User: The target is the plasmid stabilization system protein ParE from Verrucomicrobiae: MPAKIYPAARERILEVWDYTEKKWGEQQADAYVRELVSEIETVSAQRHRWRPVLDEALKGVYFFRHRHHYVFFRELTKRRLGVISVLHEKMDLPARLREDAGRE

The starting binder is a nanobody: QVQLQESGGGLVQPGGSLRLSCAASGFIVYDYKMSWVRQAPGEGREWVSTISAGTDNTYYADSVKGRFTIARDNVKNTLYLLMDSLKSDDTAVYYCARVAKGGLEADYWGQGTQVTVSS

Where do they meet?

Expert: The site centers on a target loop spanning W50 to K59, which mixes nonpolar P52, V53 and L54 with charged R51, D55, E56 and K59. Nearby, the target's F63, Y70, F72, L93, P94 and L97 form a hydrophobic patch. The nanobody uses both CDR and framework residues. All structures and binding changes here are computed, not measured.

User: What does K33D in the binder's CDR1 do to the interaction?

Expert: It is predicted to loosen it sharply. K33 forms salt bridges with the target's D55 and E56, which aspartate would probably repel, though the variant has no reliable pose to confirm this.

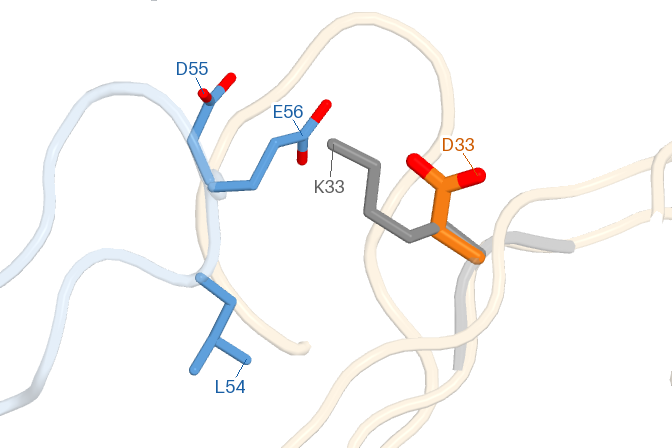
K33D laid onto the earlier pose near target L54, D55 and E56, with the old side chain gray, the new one orange and target residues blue. Only one of the repeated predictions is pictured each time, with dashes for its possible hydrogen bonds; a bond that most other predictions lack is treated as absent in the text.

User: Suppose CDR2 carries Y59R. Gain, loss, or no real change?

Expert: A large predicted loss. The binder's Y59 rests against target E56. Arginine might seem a natural partner for that acid, but its placement is too uncertain for contacts to explain the result.

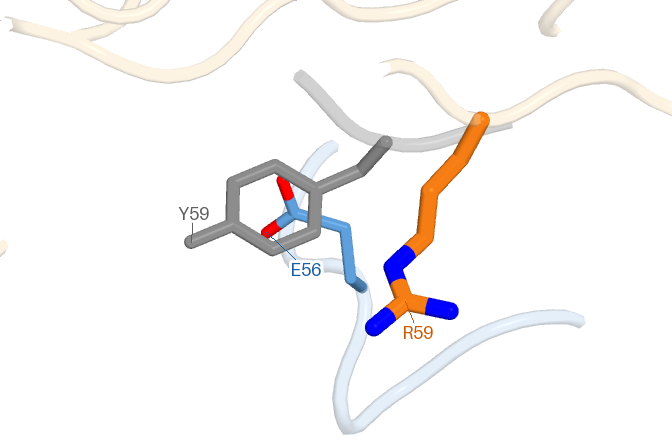
Y59R beside target E56.

User: Does K33W improve binding, or is it a liability?

Expert: It's a severe liability in the model, with no dependable pose. Tryptophan is bulky and neutral, so it presumably cannot replace lysine's pairing with target D55 and E56.

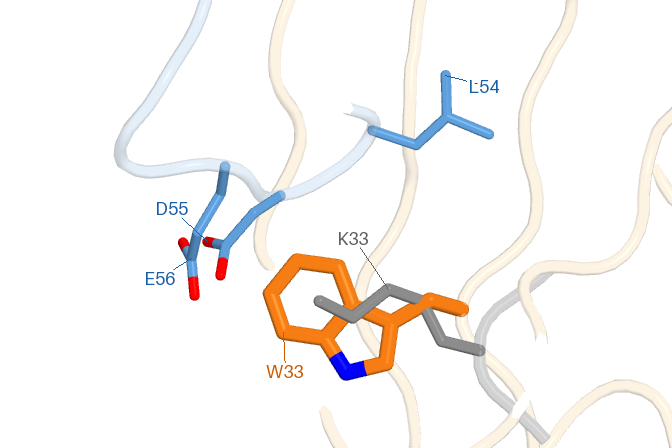
K33W with target L54, D55 and E56.

User: What do K33V and the CDR3 mutation L104M do together?

Expert: They loosen the predicted interaction. Valine removes the charge at binder position 33, while methionine replaces a leucine nestled against target V53, D55, F72, L93, P94 and L97. The new contacts are uncertain, and neither mutation can be blamed alone.

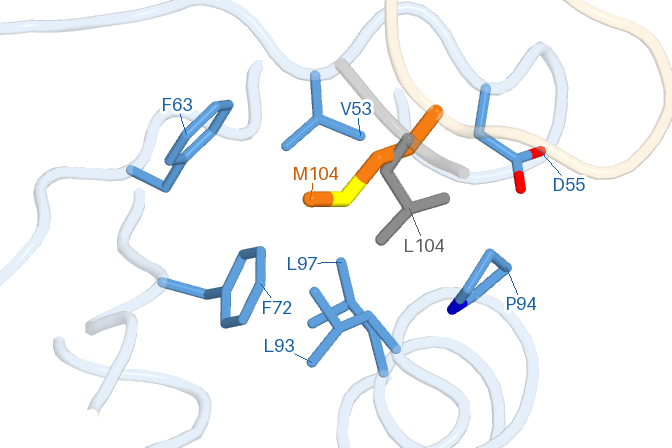
L104M among target V53, F72, L93, P94 and L97.

User: And V99Y in CDR3: gain, loss, or no real change?

Expert: A large computed loss, so the starting design remains the running best. The binder's V99 touches target L54. Tyrosine may be too big for that space, although no trustworthy pose emerges.

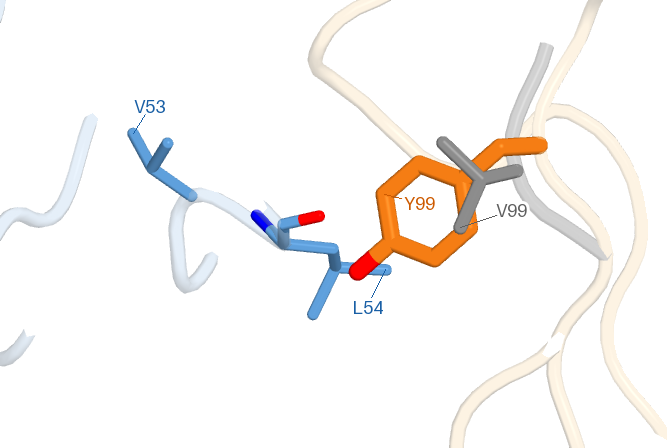
V99Y laid onto the earlier pose, with target V53 and L54.

User: Is E105Q, also in CDR3, an improvement or a liability?

Expert: Neither; it's predicted to be neutral and is not kept. The binder's E105 forms a salt bridge with target R51, hydrogen-bonds to Y70 and lies against F63 and Y70. Glutamine retains only the F63 contact. Elsewhere, binder G44 gains a backbone hydrogen bond with target R47, and binder D62 loses its salt bridge with target K59. The glutamate's charge seems to bring little net benefit.

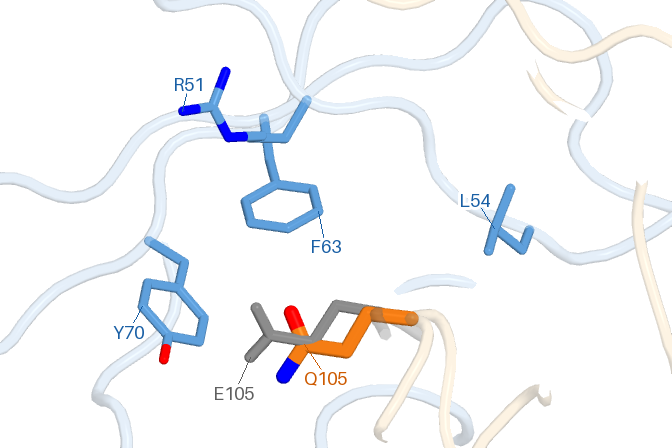
E105Q with target R51, F63 and Y70.

User: What does E105M do to the interaction?

Expert: It tightens it greatly in the model, and this variant becomes the running best. Methionine gives up the salt bridge and hydrogen bond but settles against target F63, Y70, F72 and L93, taking over the last two from binder L104. A long nonpolar side chain apparently suits this aromatic patch. The binder's G44 and D62 change as they do with glutamine, so they probably don't explain the gain.

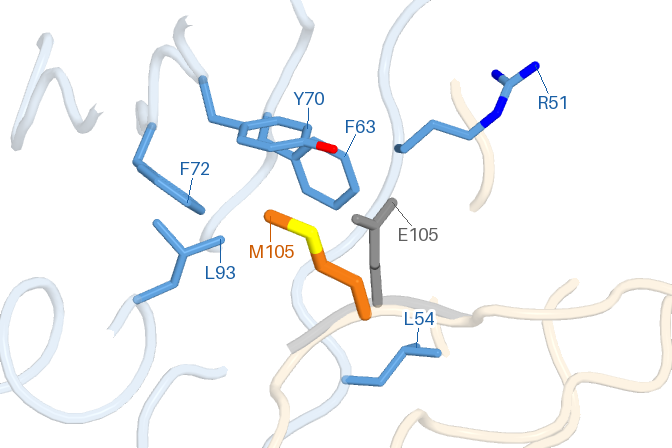
E105M with target R51, F63, Y70, F72 and L93.

User: Say we add K33H to that. Gain, loss, or little change?

Expert: A large predicted loss. Here K33 hydrogen-bonds to the backbone of target L54 and pairs with D55. The histidine variant cannot be placed reliably. Like the other replacements at this position, it lacks lysine's flexible reach and steady positive charge, which may be the common problem.

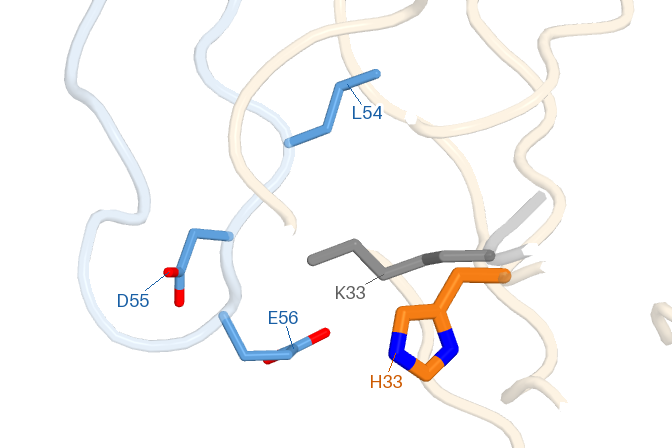
K33H near target L54, D55 and E56.

User: Does S52H in CDR2 help binding or hurt it?

Expert: It improves predicted binding and joins E105M in the running best. Serine has no consistent target contact, whereas histidine hydrogen-bonds to target E56, probably thanks to its greater length. The salt bridge between binder D62 and target K59 also returns.

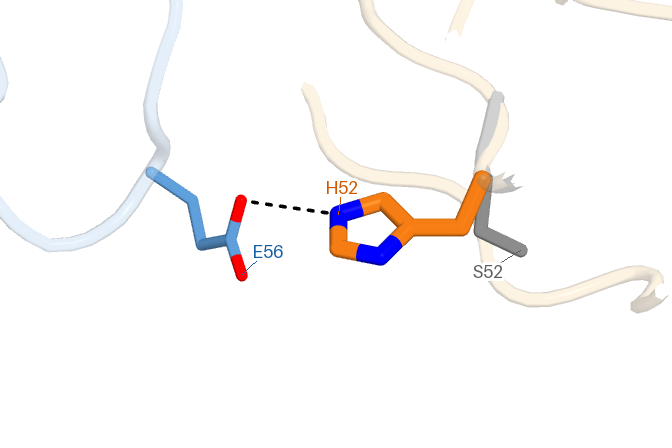
S52H beside target E56.

User: How do G102N and L104I, both in CDR3, affect the interaction?

Expert: They tighten the modelled interaction, and both are carried forward. Glycine only grazes target P94, while asparagine sits against it. Isoleucine keeps leucine's backbone hydrogen bond with target L54 and its contacts with V53 and P94, but trades D55, L58 and L97 for F72 and L93. Binder K33 loses its salt bridge to target D55. A better fit to the hydrophobic patch is plausible, but the credit cannot be divided between the mutations.

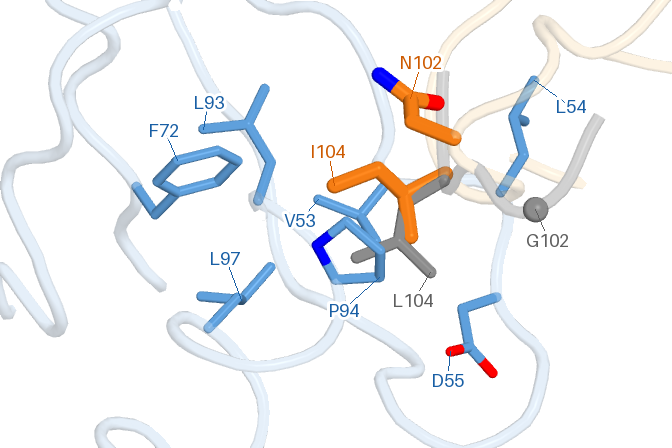
G102N and L104I with target V53, L54, F72, L93 and P94.

User: Suppose CDR1 gets S35R. Gain, loss, or neither?

Expert: A large loss is predicted. The binder's small S35 lies against target L54. A long, charged arginine would probably crowd that leucine, though the variant's pose is unresolved.

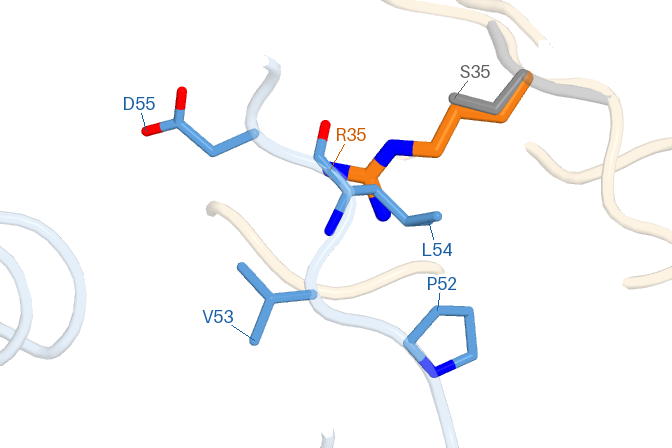
S35R laid onto the earlier pose, with target P52, V53, L54 and D55.

User: Is H52K with I104V an improvement or a liability?

Expert: The pair is a predicted liability. Lysine turns the hydrogen bond with target E56 into a salt bridge, and binder K33 gains bridges to D55 and E56. However, the shorter valine loses target F72 and L93 while picking up D55, and binder Y60 and D62 let go of target K59. The added charge pairs apparently don't cover the losses, though neither mutation is tested alone.

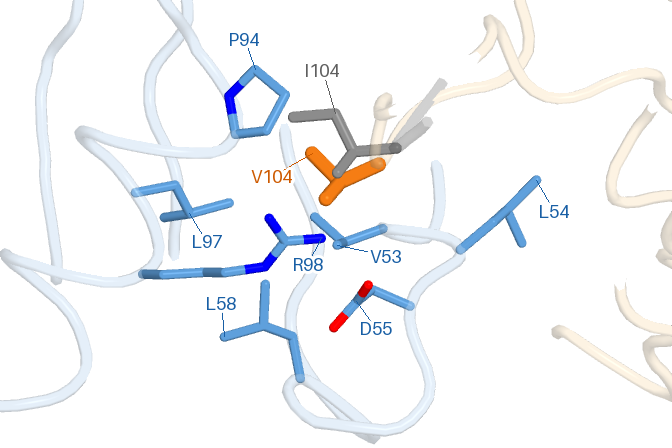
I104V with target V53, L54, D55 and P94.

User: What does I104T do to the interaction?

Expert: It is expected to loosen it. Threonine preserves the backbone hydrogen bond with target L54 but loses the packing against V53, F72, L93 and P94. Binder K33 gains a salt bridge to target E56, yet nonpolar bulk at position 104 seems to matter more.

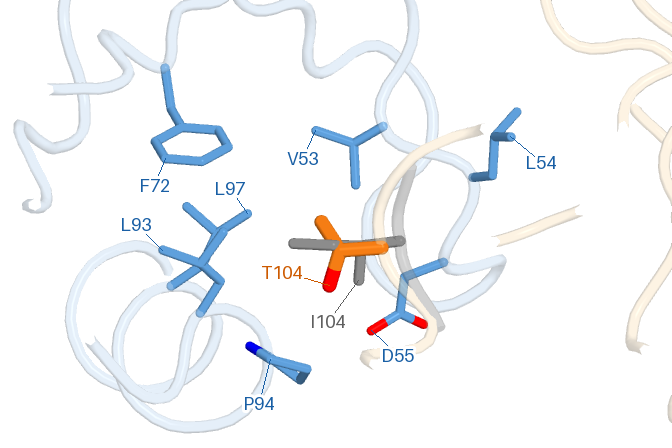
I104T with target V53, L54, F72, L93 and P94.

User: With V99A, is there a gain, a loss, or no real change?

Expert: No real change is computed, and the running best keeps V99. Alanine only brushes target L54, which suggests that valine's fuller contact contributes little.

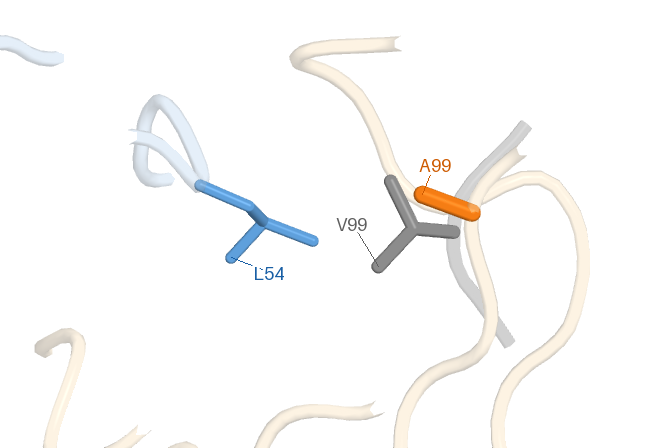
V99A beside target L54.

User: Do S35T and Y59I together help or hurt?

Expert: They hurt predicted binding. Threonine makes less contact with target L54 than serine does, while isoleucine still meets E56. Some contacts appear elsewhere, but the binder's R45 leaves target P52, its W47 leaves E56, and its Y60 loses the hydrogen bond to K59. The framework may be sitting differently, and either mutation could be responsible.

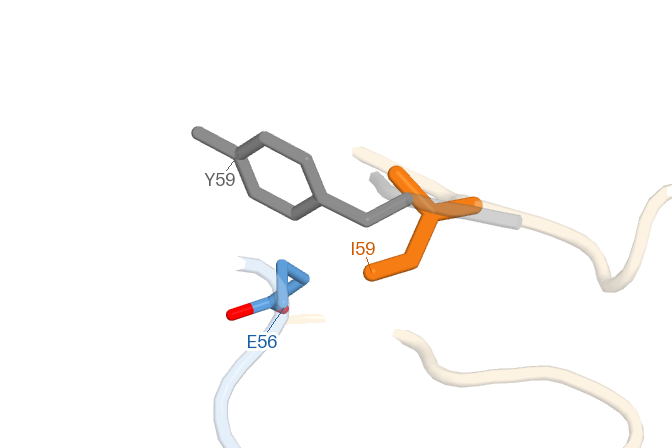
Y59I beside target E56.

User: What does M105V do to the interaction?

Expert: It loosens it in the model. Methionine spans target F63, Y70, F72 and L93, whereas valine reaches only F63. Being nonpolar appears insufficient here without length.

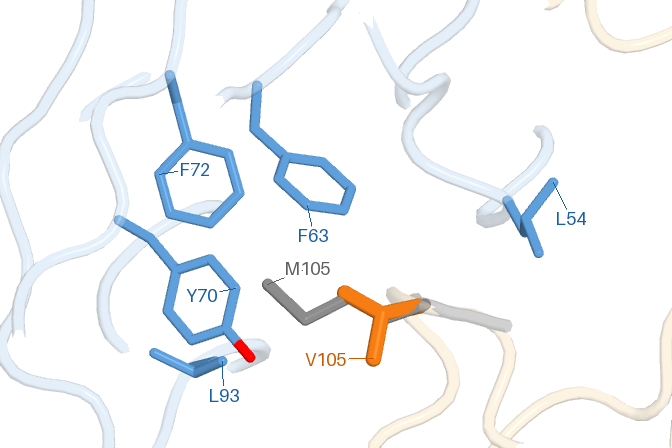
M105V with target F63, Y70, F72 and L93.

User: Which design is best overall?

Expert: The one carrying S52H, G102N, L104I and E105M, which is predicted to bind far better than the start: QVQLQESGGGLVQPGGSLRLSCAASGFIVYDYKMSWVRQAPGEGREWVSTIHAGTDNTYYADSVKGRFTIARDNVKNTLYLLMDSLKSDDTAVYYCARVAKNGIMADYWGQGTQVTVSS

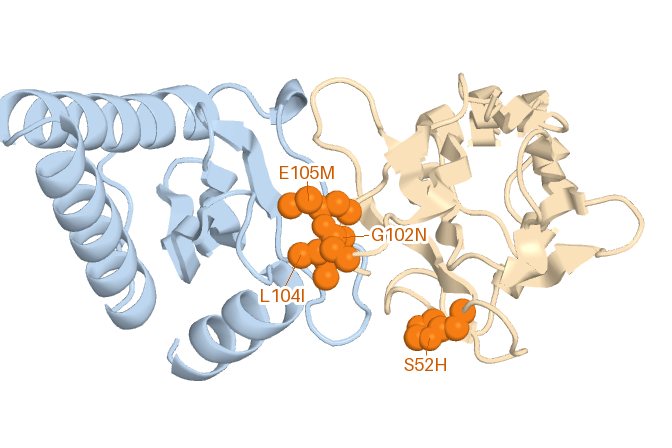
The whole final complex, with the target pale blue, the binder pale orange and side chains that differ from the start as orange spheres.

User: What does this target want from a binder?

Expert: The predictions favor nonpolar CDR3 side chains large enough to cover the hydrophobic patch: methionine at 105 against the target's aromatics, and isoleucine at 104, whose backbone bonds to target L54, together with asparagine at 102 against target P94. At target E56, they favor a hydrogen-bonding histidine at binder position 52 and the original tyrosine at 59. The binder's framework supports these, with V37 and R45 on target P52, W47 on L54, E43 paired with R47, and Y60 and D62 holding K59.

They also favor keeping the binder's K33, since every variant replacing it fares worse, although it has no steady contact in the final complex. They disfavor bulky residues at binder positions 35 and 99, short ones at 104 and 105, and trading hydrophobic packing for extra salt bridges.